The starting design is a nanobody that meets its target, a bacterial CENP-V/GFA domain-containing protein, with all three CDR loops and part of its framework. Every structure and outcome here is computed, with binding predicted from a model's assessment of the interface rather than measured.

Target sequence: MTTYTGSCHCGAVRFEVEAEIDHVRVCDCSICSMRGALNVRVPKENLRLLTPWEDLSLYRWGSRTAKDYFCPRCGILPFRLPSDPTPRELREGVRPFDGWAVNVRCLQGIDFDSLPVRRIHGSRIRLEPT

Starting nanobody: QVQLVESGGGVVQPGRSLRLSCAASGFTFSDYFGGWYRQAPGKQRELVASINLDIGLTNYADSVKGRFTISRDNSKNTMYLQMNSLKPEDTAVYYCATVDLGGFGRKRYWGQGTQVTVSS

In silico complex, binder last:
Amino acid sequence: MTTYTGSCHCGAVRFEVEAEIDHVRVCDCSICSMRGALNVRVPKENLRLLTPWEDLSLYRWGSRTAKDYFCPRCGILPFRLPSDPTPRELREGVRPFDGWAVNVRCLQGIDFDSLPVRRIHGSRIRLEPT
Amino acid sequence: QVQLVESGGGVVQPGRSLRLSCAASGFTFSDYFGGWYRQAPGKQRELVASINLDIGLTNYADSVKGRFTISRDNSKNTMYLQMNSLKPEDTAVYYCATVDLGGFGRKRYWGQGTQVTVSS
Repeated sequence: MTTYTGSCHCGAVRFEVEAEIDHVRVCDCSICSMRGALNVRVPKENLRLLTPWEDLSLYRWGSRTAKDYFCPRCGILPFRLPSDPTPRELREGVRPFDGWAVNVRCLQGIDFDSLPVRRIHGSRIRLEPT
Repeated sequence: QVQLVESGGGVVQPGRSLRLSCAASGFTFSDYFGGWYRQAPGKQRELVASINLDIGLTNYADSVKGRFTISRDNSKNTMYLQMNSLKPEDTAVYYCATVDLGGFGRKRYWGQGTQVTVSS
């Protein structure tokens, strides 16, 4: 278990994460692909914000259960709470995750090019079907 | 419309405790970030504690860390500040505030304030 320091680009948002980072996740869903995020999953209690919560902005999408926290000054999204699975995803074996997806590109001291990449095919999953 | 009403202030001796409450109306509490601020005479208003009202995670100023605890009860639309081991330098008017960060312009709402006086 290692403690990593993280921030947005401008430094207005700073945080710490306790994790064992042995791989990164790449999701091809619309928002993840647009952001180019490399994510690691972290238990909710293992992220500690070092700056005021009110310095973040929140974007909700999907069935409004996805919560994307970003710096309104520089636009960087360092961490998010993933959406709850849809009924279809549950039937396909997707499990609920109660924790953070942290953008490892925001963490100091990580050689993420040396880590295995797990590809997540979120683009095949429609959130909020009509 | 958003309204915030503080209560629980008073005069206490050093080393004692007070619990402030901030009752909110006119919005969904869980879509906001919340905070307690204080302003001593002749000083600027300063952030004391903040909380993500949705998930309950907190952040504190160094001057109160370990002594003050911010919390919320979303079923009562109320935010709290538990102030332990009070010192004379904690004497101030305490304000609760919320910030709507949900994708529209950032708007901060303030309560009217409640006086806390710590004196021997």

Numbering runs sequentially along each chain, following no antibody scheme, and residues are the nanobody's unless marked as the target's.

Phe33, Ser50, Asn52 and Leu57 gather around target Trp53, while Tyr37, Val99 and Arg108 engage target Glu54. Leu101 pairs its backbone with target Leu58, and Asp31 and Asp54 form salt bridges to target Arg60. Each mutant is built on and compared with the incumbent, the best design so far.

## Positions 51 and 52

What happens when Ile51Trp/Asn52Tyr puts two aromatics into CDR2?

Result: The mutant is far inferior by the score. Asn52 lies against target Trp53 and hydrogen-bonds to target Tyr69, while Ile51 only grazes that tryptophan. The mutant cannot be placed reliably; crowding is plausible, but neither edit can be singled out.

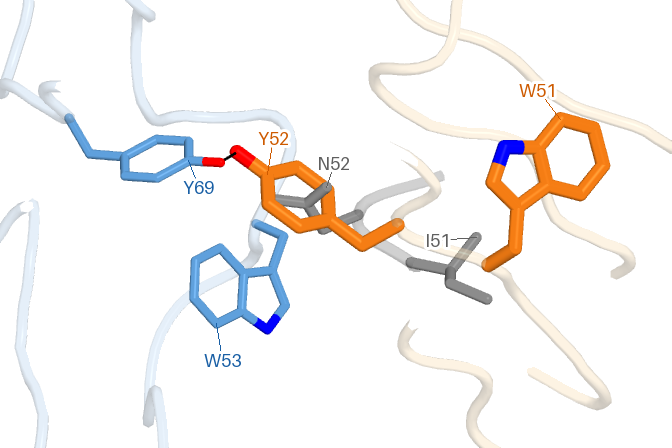
Ile51Trp/Asn52Tyr is shown with old side chains in gray, new ones in orange and target Trp53 and Tyr69 in blue. Here and below, any dashes link polar atoms that lie close in one sampled model; only those that persist from model to model count as bonds in the text.

## Positions 102 and 105

How does CDR3 respond when Gly102Leu/Gly105Arg gives two glycines side chains?

Result: The modelled interface improves, and this becomes the incumbent. Leu102 rests against target Leu58, which glycine only brushed; Arg105 finds no lasting partner. The Gly103 backbone gains a hydrogen bond to target Ser57, and Phe104 reaches target Pro72. Added hydrophobic contact may explain the gain, though the edits are not tested separately.

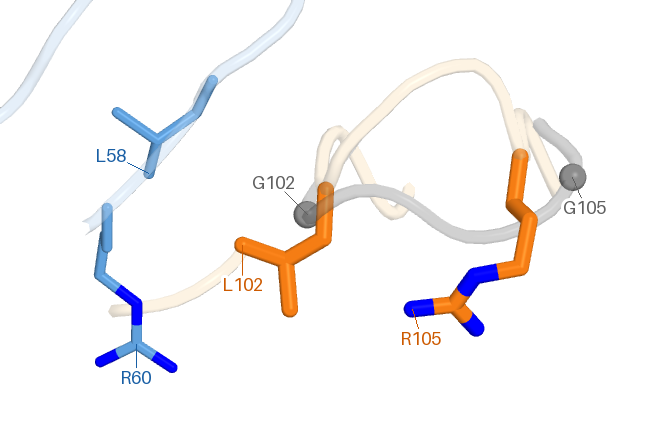
Gly102Leu/Gly105Arg appears with target Leu58 and Arg60.

## Position 106

What does Arg106His do in CDR3?

Result: It is predicted to diminish binding sharply. Arginine hydrogen-bonds to target Ser57 and the backbone of target Glu54 and Leu56. With histidine, no dependable binding arrangement emerges, probably because the shorter ring cannot match arginine's reach and multiple donors.

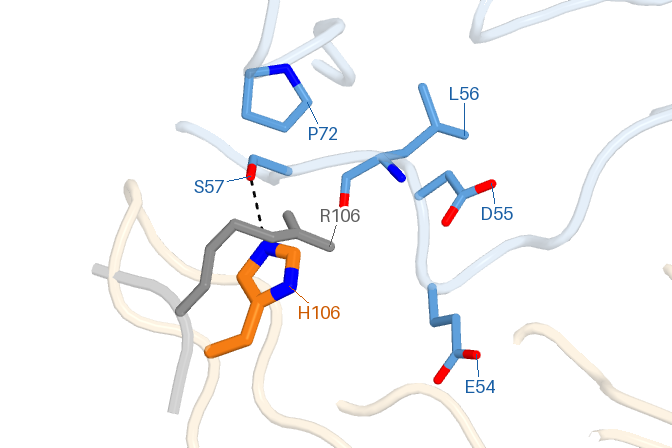
Arg106His is drawn with target Glu54, Leu56, Ser57 and Pro72.

## Positions 34, 58 and 104

How does Gly34Asp/Thr58Asp/Phe104Tyr, one edit per CDR, fare?

Result: This is a much poorer predicted binder, with no trustworthy placement. Of the original three, only Phe104 makes substantial contact, with target Phe70 and Pro72. New carboxylates near an acidic stretch of target, or a hydroxyl on a hydrophobic patch, could be responsible.

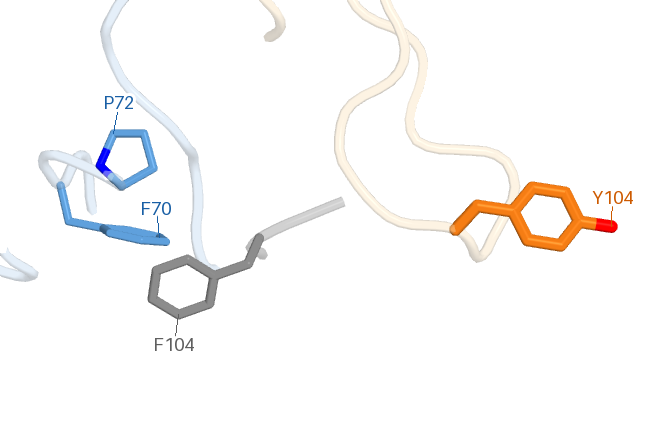
Phe104Tyr, laid onto the incumbent's pose, is shown with target Phe70 and Pro72.

## Positions 33, 52 and 108

And Phe33Leu/Asn52Phe/Arg108Lys, again spanning all three loops?

Result: The modelled interface deteriorates. Leu33 keeps phenylalanine's contacts with target Trp53 and Glu54 but drops target Leu56 and Tyr69. Phe52 exchanges a hydrogen bond for packing among target Trp53, Tyr69 and Trp100, and Lys108 preserves the salt bridge. Ser50 loses its bond to the target Trp53 backbone, so lost polar contacts may outweigh the new packing.

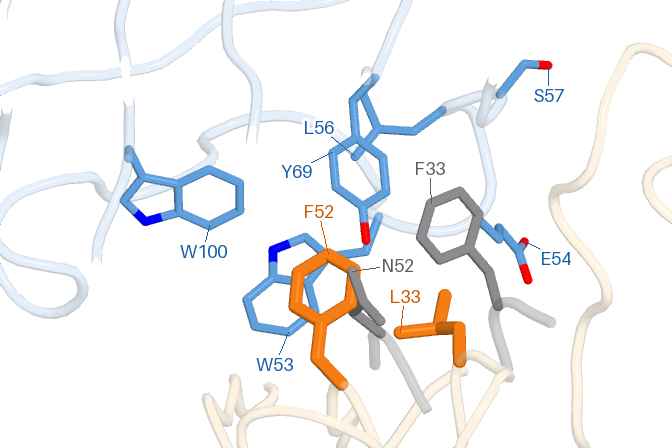
Phe33Leu/Asn52Phe appears with target Trp53, Glu54, Tyr69 and Trp100.

## Position 55

What follows when Ile55Tyr places a ring in CDR2?

Result: The edit is expected to hurt badly. Isoleucine nestles against target Leu81 and Trp100, whereas the mutant finds no convincing fit. This hydrophobic patch may not accommodate a longer, polar-tipped side chain.

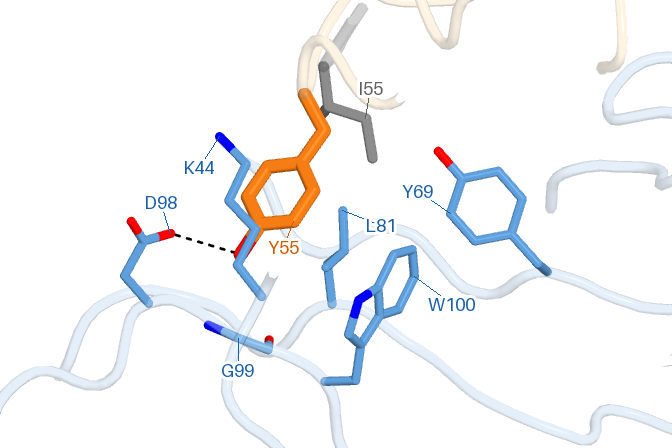
Ile55Tyr is shown with target Lys44, Tyr69, Leu81 and Trp100.

## Position 101

How does extra bulk from Leu101Trp affect CDR3?

Result: It is predicted to boost binding and is carried forward. Tryptophan retains leucine's backbone pairing and packing with target Leu58 while spreading onto target Ser57 and Arg60. The broader surface apparently outweighs Arg106's lost bond to the target Leu56 backbone.

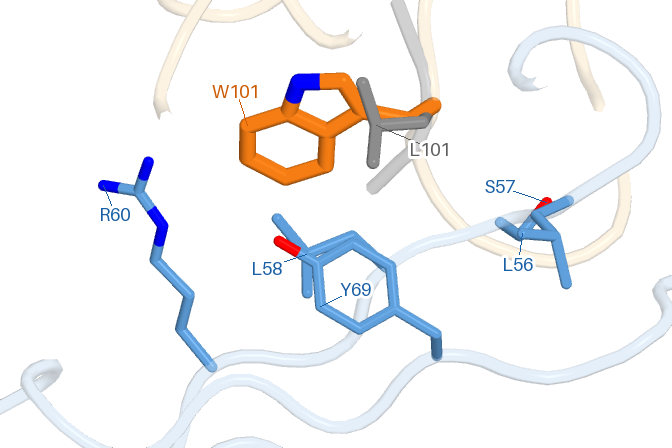
Leu101Trp is drawn with target Ser57, Leu58 and Arg60.

## Position 33

What comes of trimming a CDR1 ring with Phe33Ala?

Result: The mutant is superior by the score and takes over as incumbent. Alanine still touches target Trp53 and Glu54 but gives up target Leu56, Ser57 and Tyr69. Trp101 now reaches target Trp53 and Tyr69, and the Gly35 backbone bonds to target Glu54. A small residue seems to let its neighbours settle closer.

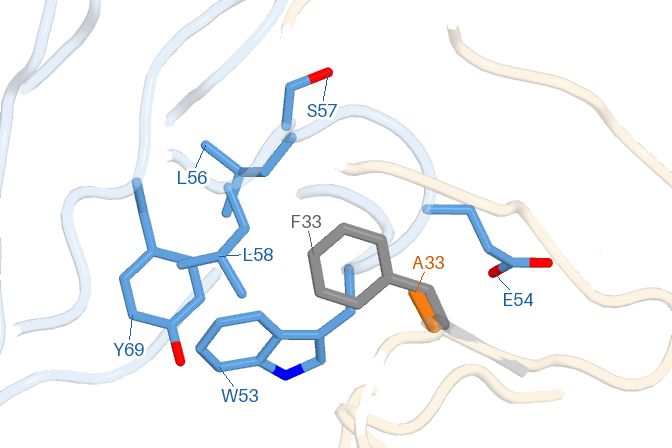
Phe33Ala appears with target Trp53, Glu54, Leu56 and Tyr69.

## Position 108

What is the effect of Arg108Ser, late in CDR3?

Result: Predicted binding diminishes. Arginine forms a salt bridge with target Glu54, while short, neutral serine makes no sustained contact. A new hydrogen bond from Ser50 to that glutamate apparently fails to repay the lost charge pair.

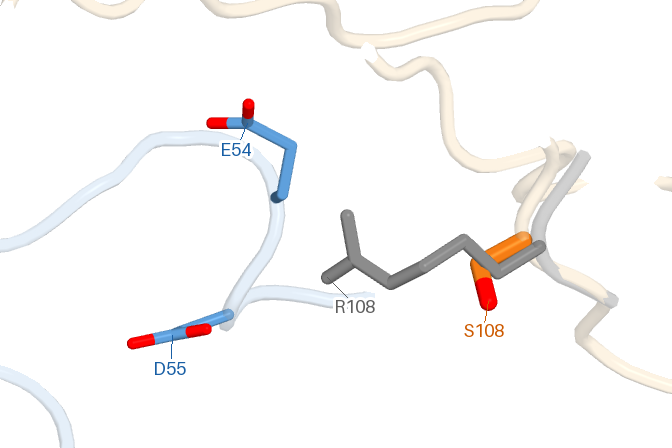
Arg108Ser is shown with target Glu54 and Asp55.

## Position 52

How does CDR2 take Asn52Val, a nonpolar swap of similar size?

Result: The modelled interface deteriorates severely, leaving the nanobody's placement uncertain. Asparagine both touches target Trp53 and hydrogen-bonds to target Tyr69. Valine cannot make that bond, but the Phe52 mutant stays docked without it, so valine's branched shape may also matter.

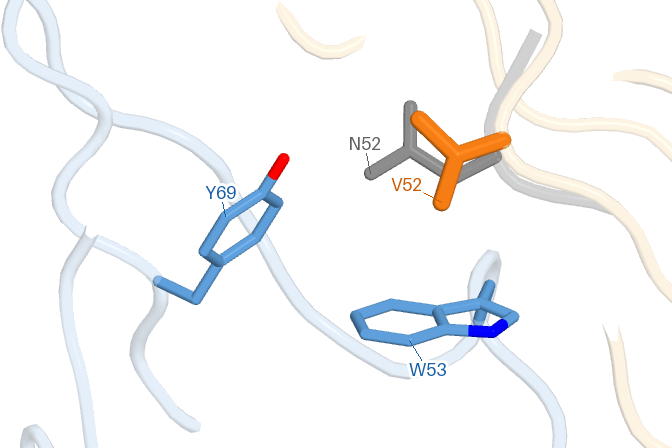
Asn52Val is drawn with target Trp53 and Tyr69.

## Position 33 again

What does a hydroxyl bring to CDR1 in Ala33Ser?

Result: The two designs are about level by the score, and alanine stays. Serine keeps contact with target Glu54 but not target Trp53. Gly35 loses its hydrogen bond while Asn59 gains one to the target Leu49 backbone, so the changes may simply cancel.

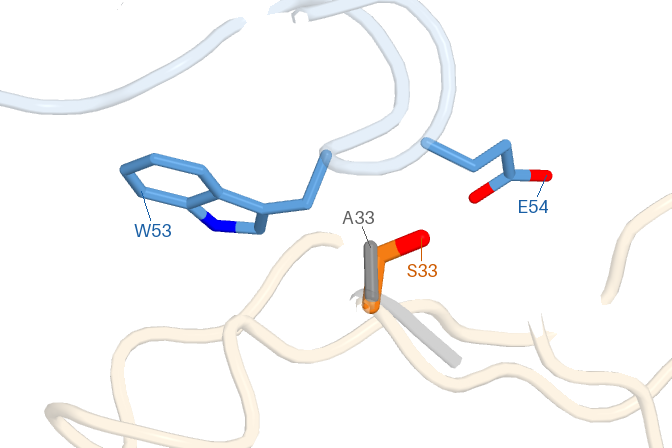
Ala33Ser appears with target Trp53 and Glu54.

## Position 31

What if Asp31Trp trades a CDR1 charge for an aromatic surface?

Result: The mutant is a poorer predicted binder. Aspartate's salt bridge to target Arg60 disappears, and tryptophan holds onto nothing in return. Leu102 also slips off target Leu58, and Trp101 off target Trp53. Complementary charge seems more useful here than size.

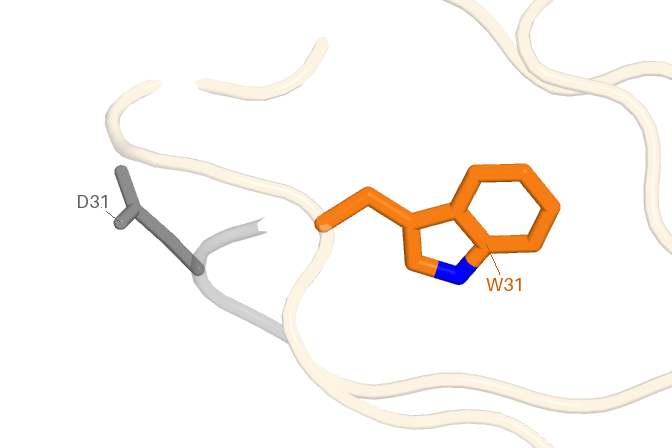
Asp31Trp is shown with the incumbent laid onto the new pose and no target residue close enough to draw.

## Position 58

Where does Thr58Leu, in CDR2, leave the design?

Result: It is inferior by the score. Threonine and leucine alike only skim target Trp53, so the contacts do not explain the difference.

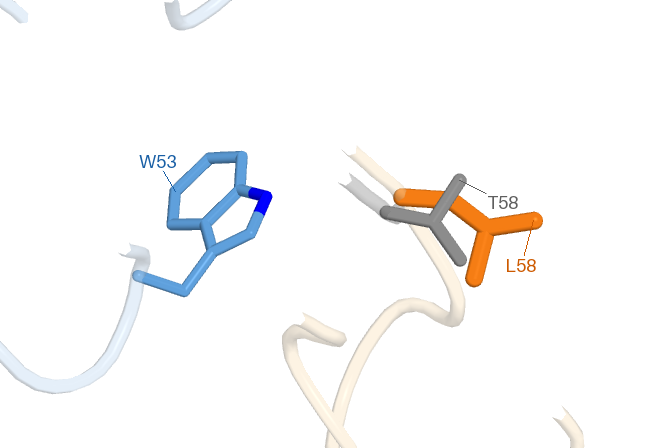
Thr58Leu is drawn with target Trp53.

## Positions 56, 101 and 107

What does Gly56Asp/Trp101Arg/Lys107Arg do across CDR2 and CDR3?

Result: The combination is expected to hurt greatly. Arg101 keeps the backbone hydrogen bonds to target Ser57 and Leu58 but loses all of tryptophan's packing, including that on target Trp53 and Tyr69. That loss is a plausible cause, although positions 56 and 107, which have no stable target contact before or after, could act indirectly.

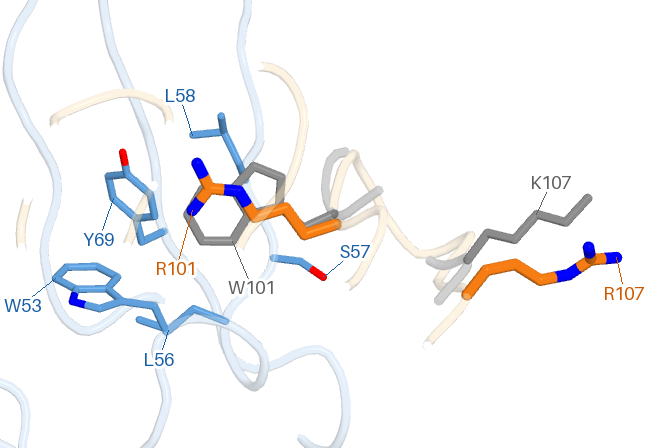
Trp101Arg/Lys107Arg appears with target Trp53, Ser57, Leu58 and Tyr69.

## Positions 58, 97 and 101

How about Thr58His/Ala97Val/Trp101Leu in the same two loops?

Result: This is a better predicted binder and the new incumbent. His58 and Val97, like their predecessors, merely graze target Trp53 and Glu54, respectively. Leu101 keeps the backbone pairing and rests on target Glu54 and Ser57, a narrower footprint than tryptophan's. Asp31 gains packing on target Leu58 and Arg60, and Asn59 bonds to the target Leu49 backbone. A small resettling may be responsible, with no single edit earning the credit.

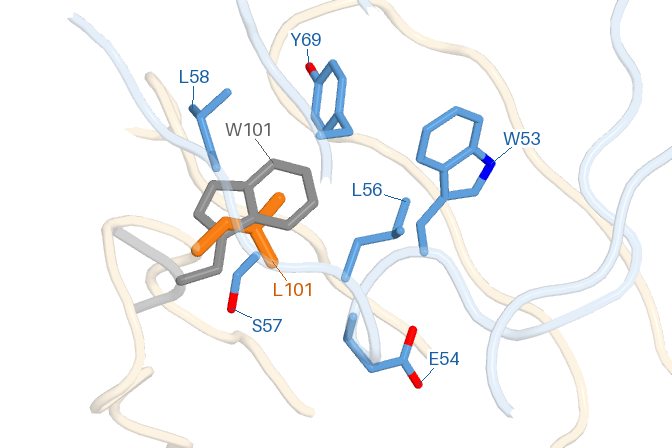
Trp101Leu is shown with target Trp53, Glu54, Ser57 and Leu58.

## Position 50

What happens when Ser50Leu adds hydrophobic bulk to CDR2?

Result: Binding is predicted to diminish greatly. Leucine still touches target Pro52 and reaches target Glu54, but cannot reproduce serine's hydrogen bond to the target Trp53 backbone. Asp31, Ala33 and Asn59 also lose contacts, suggesting that the bulk shifts the interface.

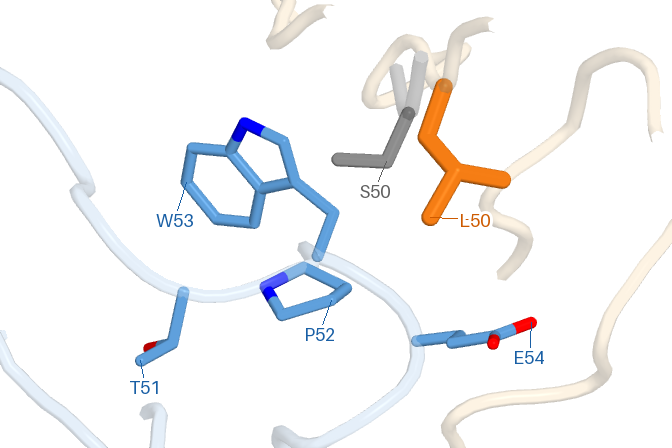
Ser50Leu is drawn with target Pro52, Trp53 and Glu54.

## Positions 50 and 51

What about a charge and a ring there, with Ser50Lys/Ile51Tyr?

Result: The mutant is far inferior by the score and has no reliable docked position. Lysine may be too long for serine's place against target Pro52 and Trp53, though replacing Ile51, which hardly meets the target, could also disturb the loop.

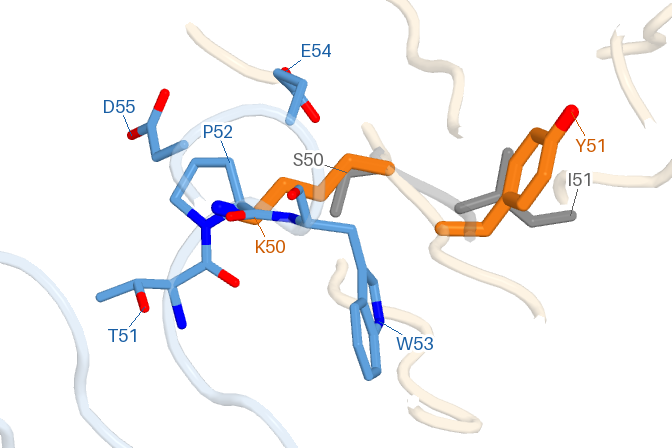
Ser50Lys/Ile51Tyr, laid onto the incumbent's pose, appears with target Pro52, Trp53 and Glu54.

## Position 34

How does CDR1 respond to Gly34His?

Result: The modelled interface deteriorates. Both residues make only glancing contact with target Glu54. Ile55 and Arg108 gain contacts, but Asp31 loses packing on target Arg60 and Leu101 on target Ser57, which points to an indirect effect on the loops.

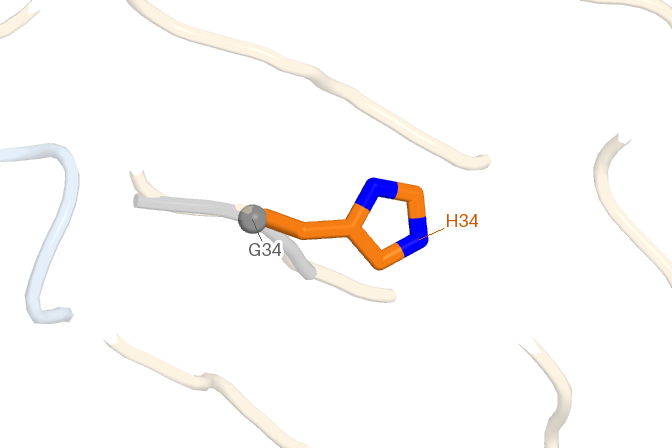
Gly34His is shown with no target residue near enough to draw.

## What the target wants

The best design, a far better predicted binder than the start and one with a confidently modelled interface, carries Phe33Ala/Thr58His/Ala97Val/Gly102Leu/Gly105Arg.

Its sequence: QVQLVESGGGVVQPGRSLRLSCAASGFTFSDYAGGWYRQAPGKQRELVASINLDIGLHNYADSVKGRFTISRDNSKNTMYLQMNSLKPEDTAVYYCVTVDLLGFRRKRYWGQGTQVTVSS

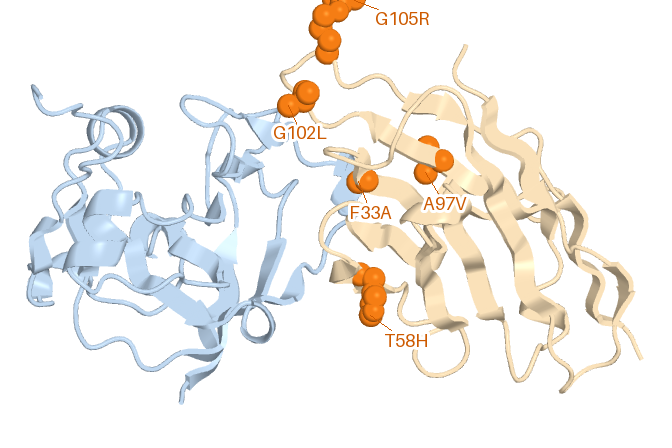
The whole complex shows the target in pale blue, the nanobody in pale orange and side chains that differ from the start as orange spheres.

Around target Trp53, the predictions favor compact side chains: alanine or serine at 33, and hydrogen-bonding Ser50 and Asn52. Beside them, aliphatic Ile55 and Leu57 cover target Trp100.

In CDR3 they favor a hydrophobic residue at 101, leucine or tryptophan, with its backbone paired to target Leu58. Leu102 lies on that same target residue, and Phe104 on target Phe70 and Pro72. Charged residues are favored where they have partners: Asp31 with target Arg60, Arg106 with target Ser57 and the nearby backbone, and Arg108 with target Glu54 or, in the best design, target Asp55.

The predictions argue against bulk at 34 and 50, valine or aromatics at 52, tyrosine at 55, and shortening the arginines at 106 and 108. Arginine at 101 also looks unfavorable, though it, like the aromatics at 52, appears only alongside other edits.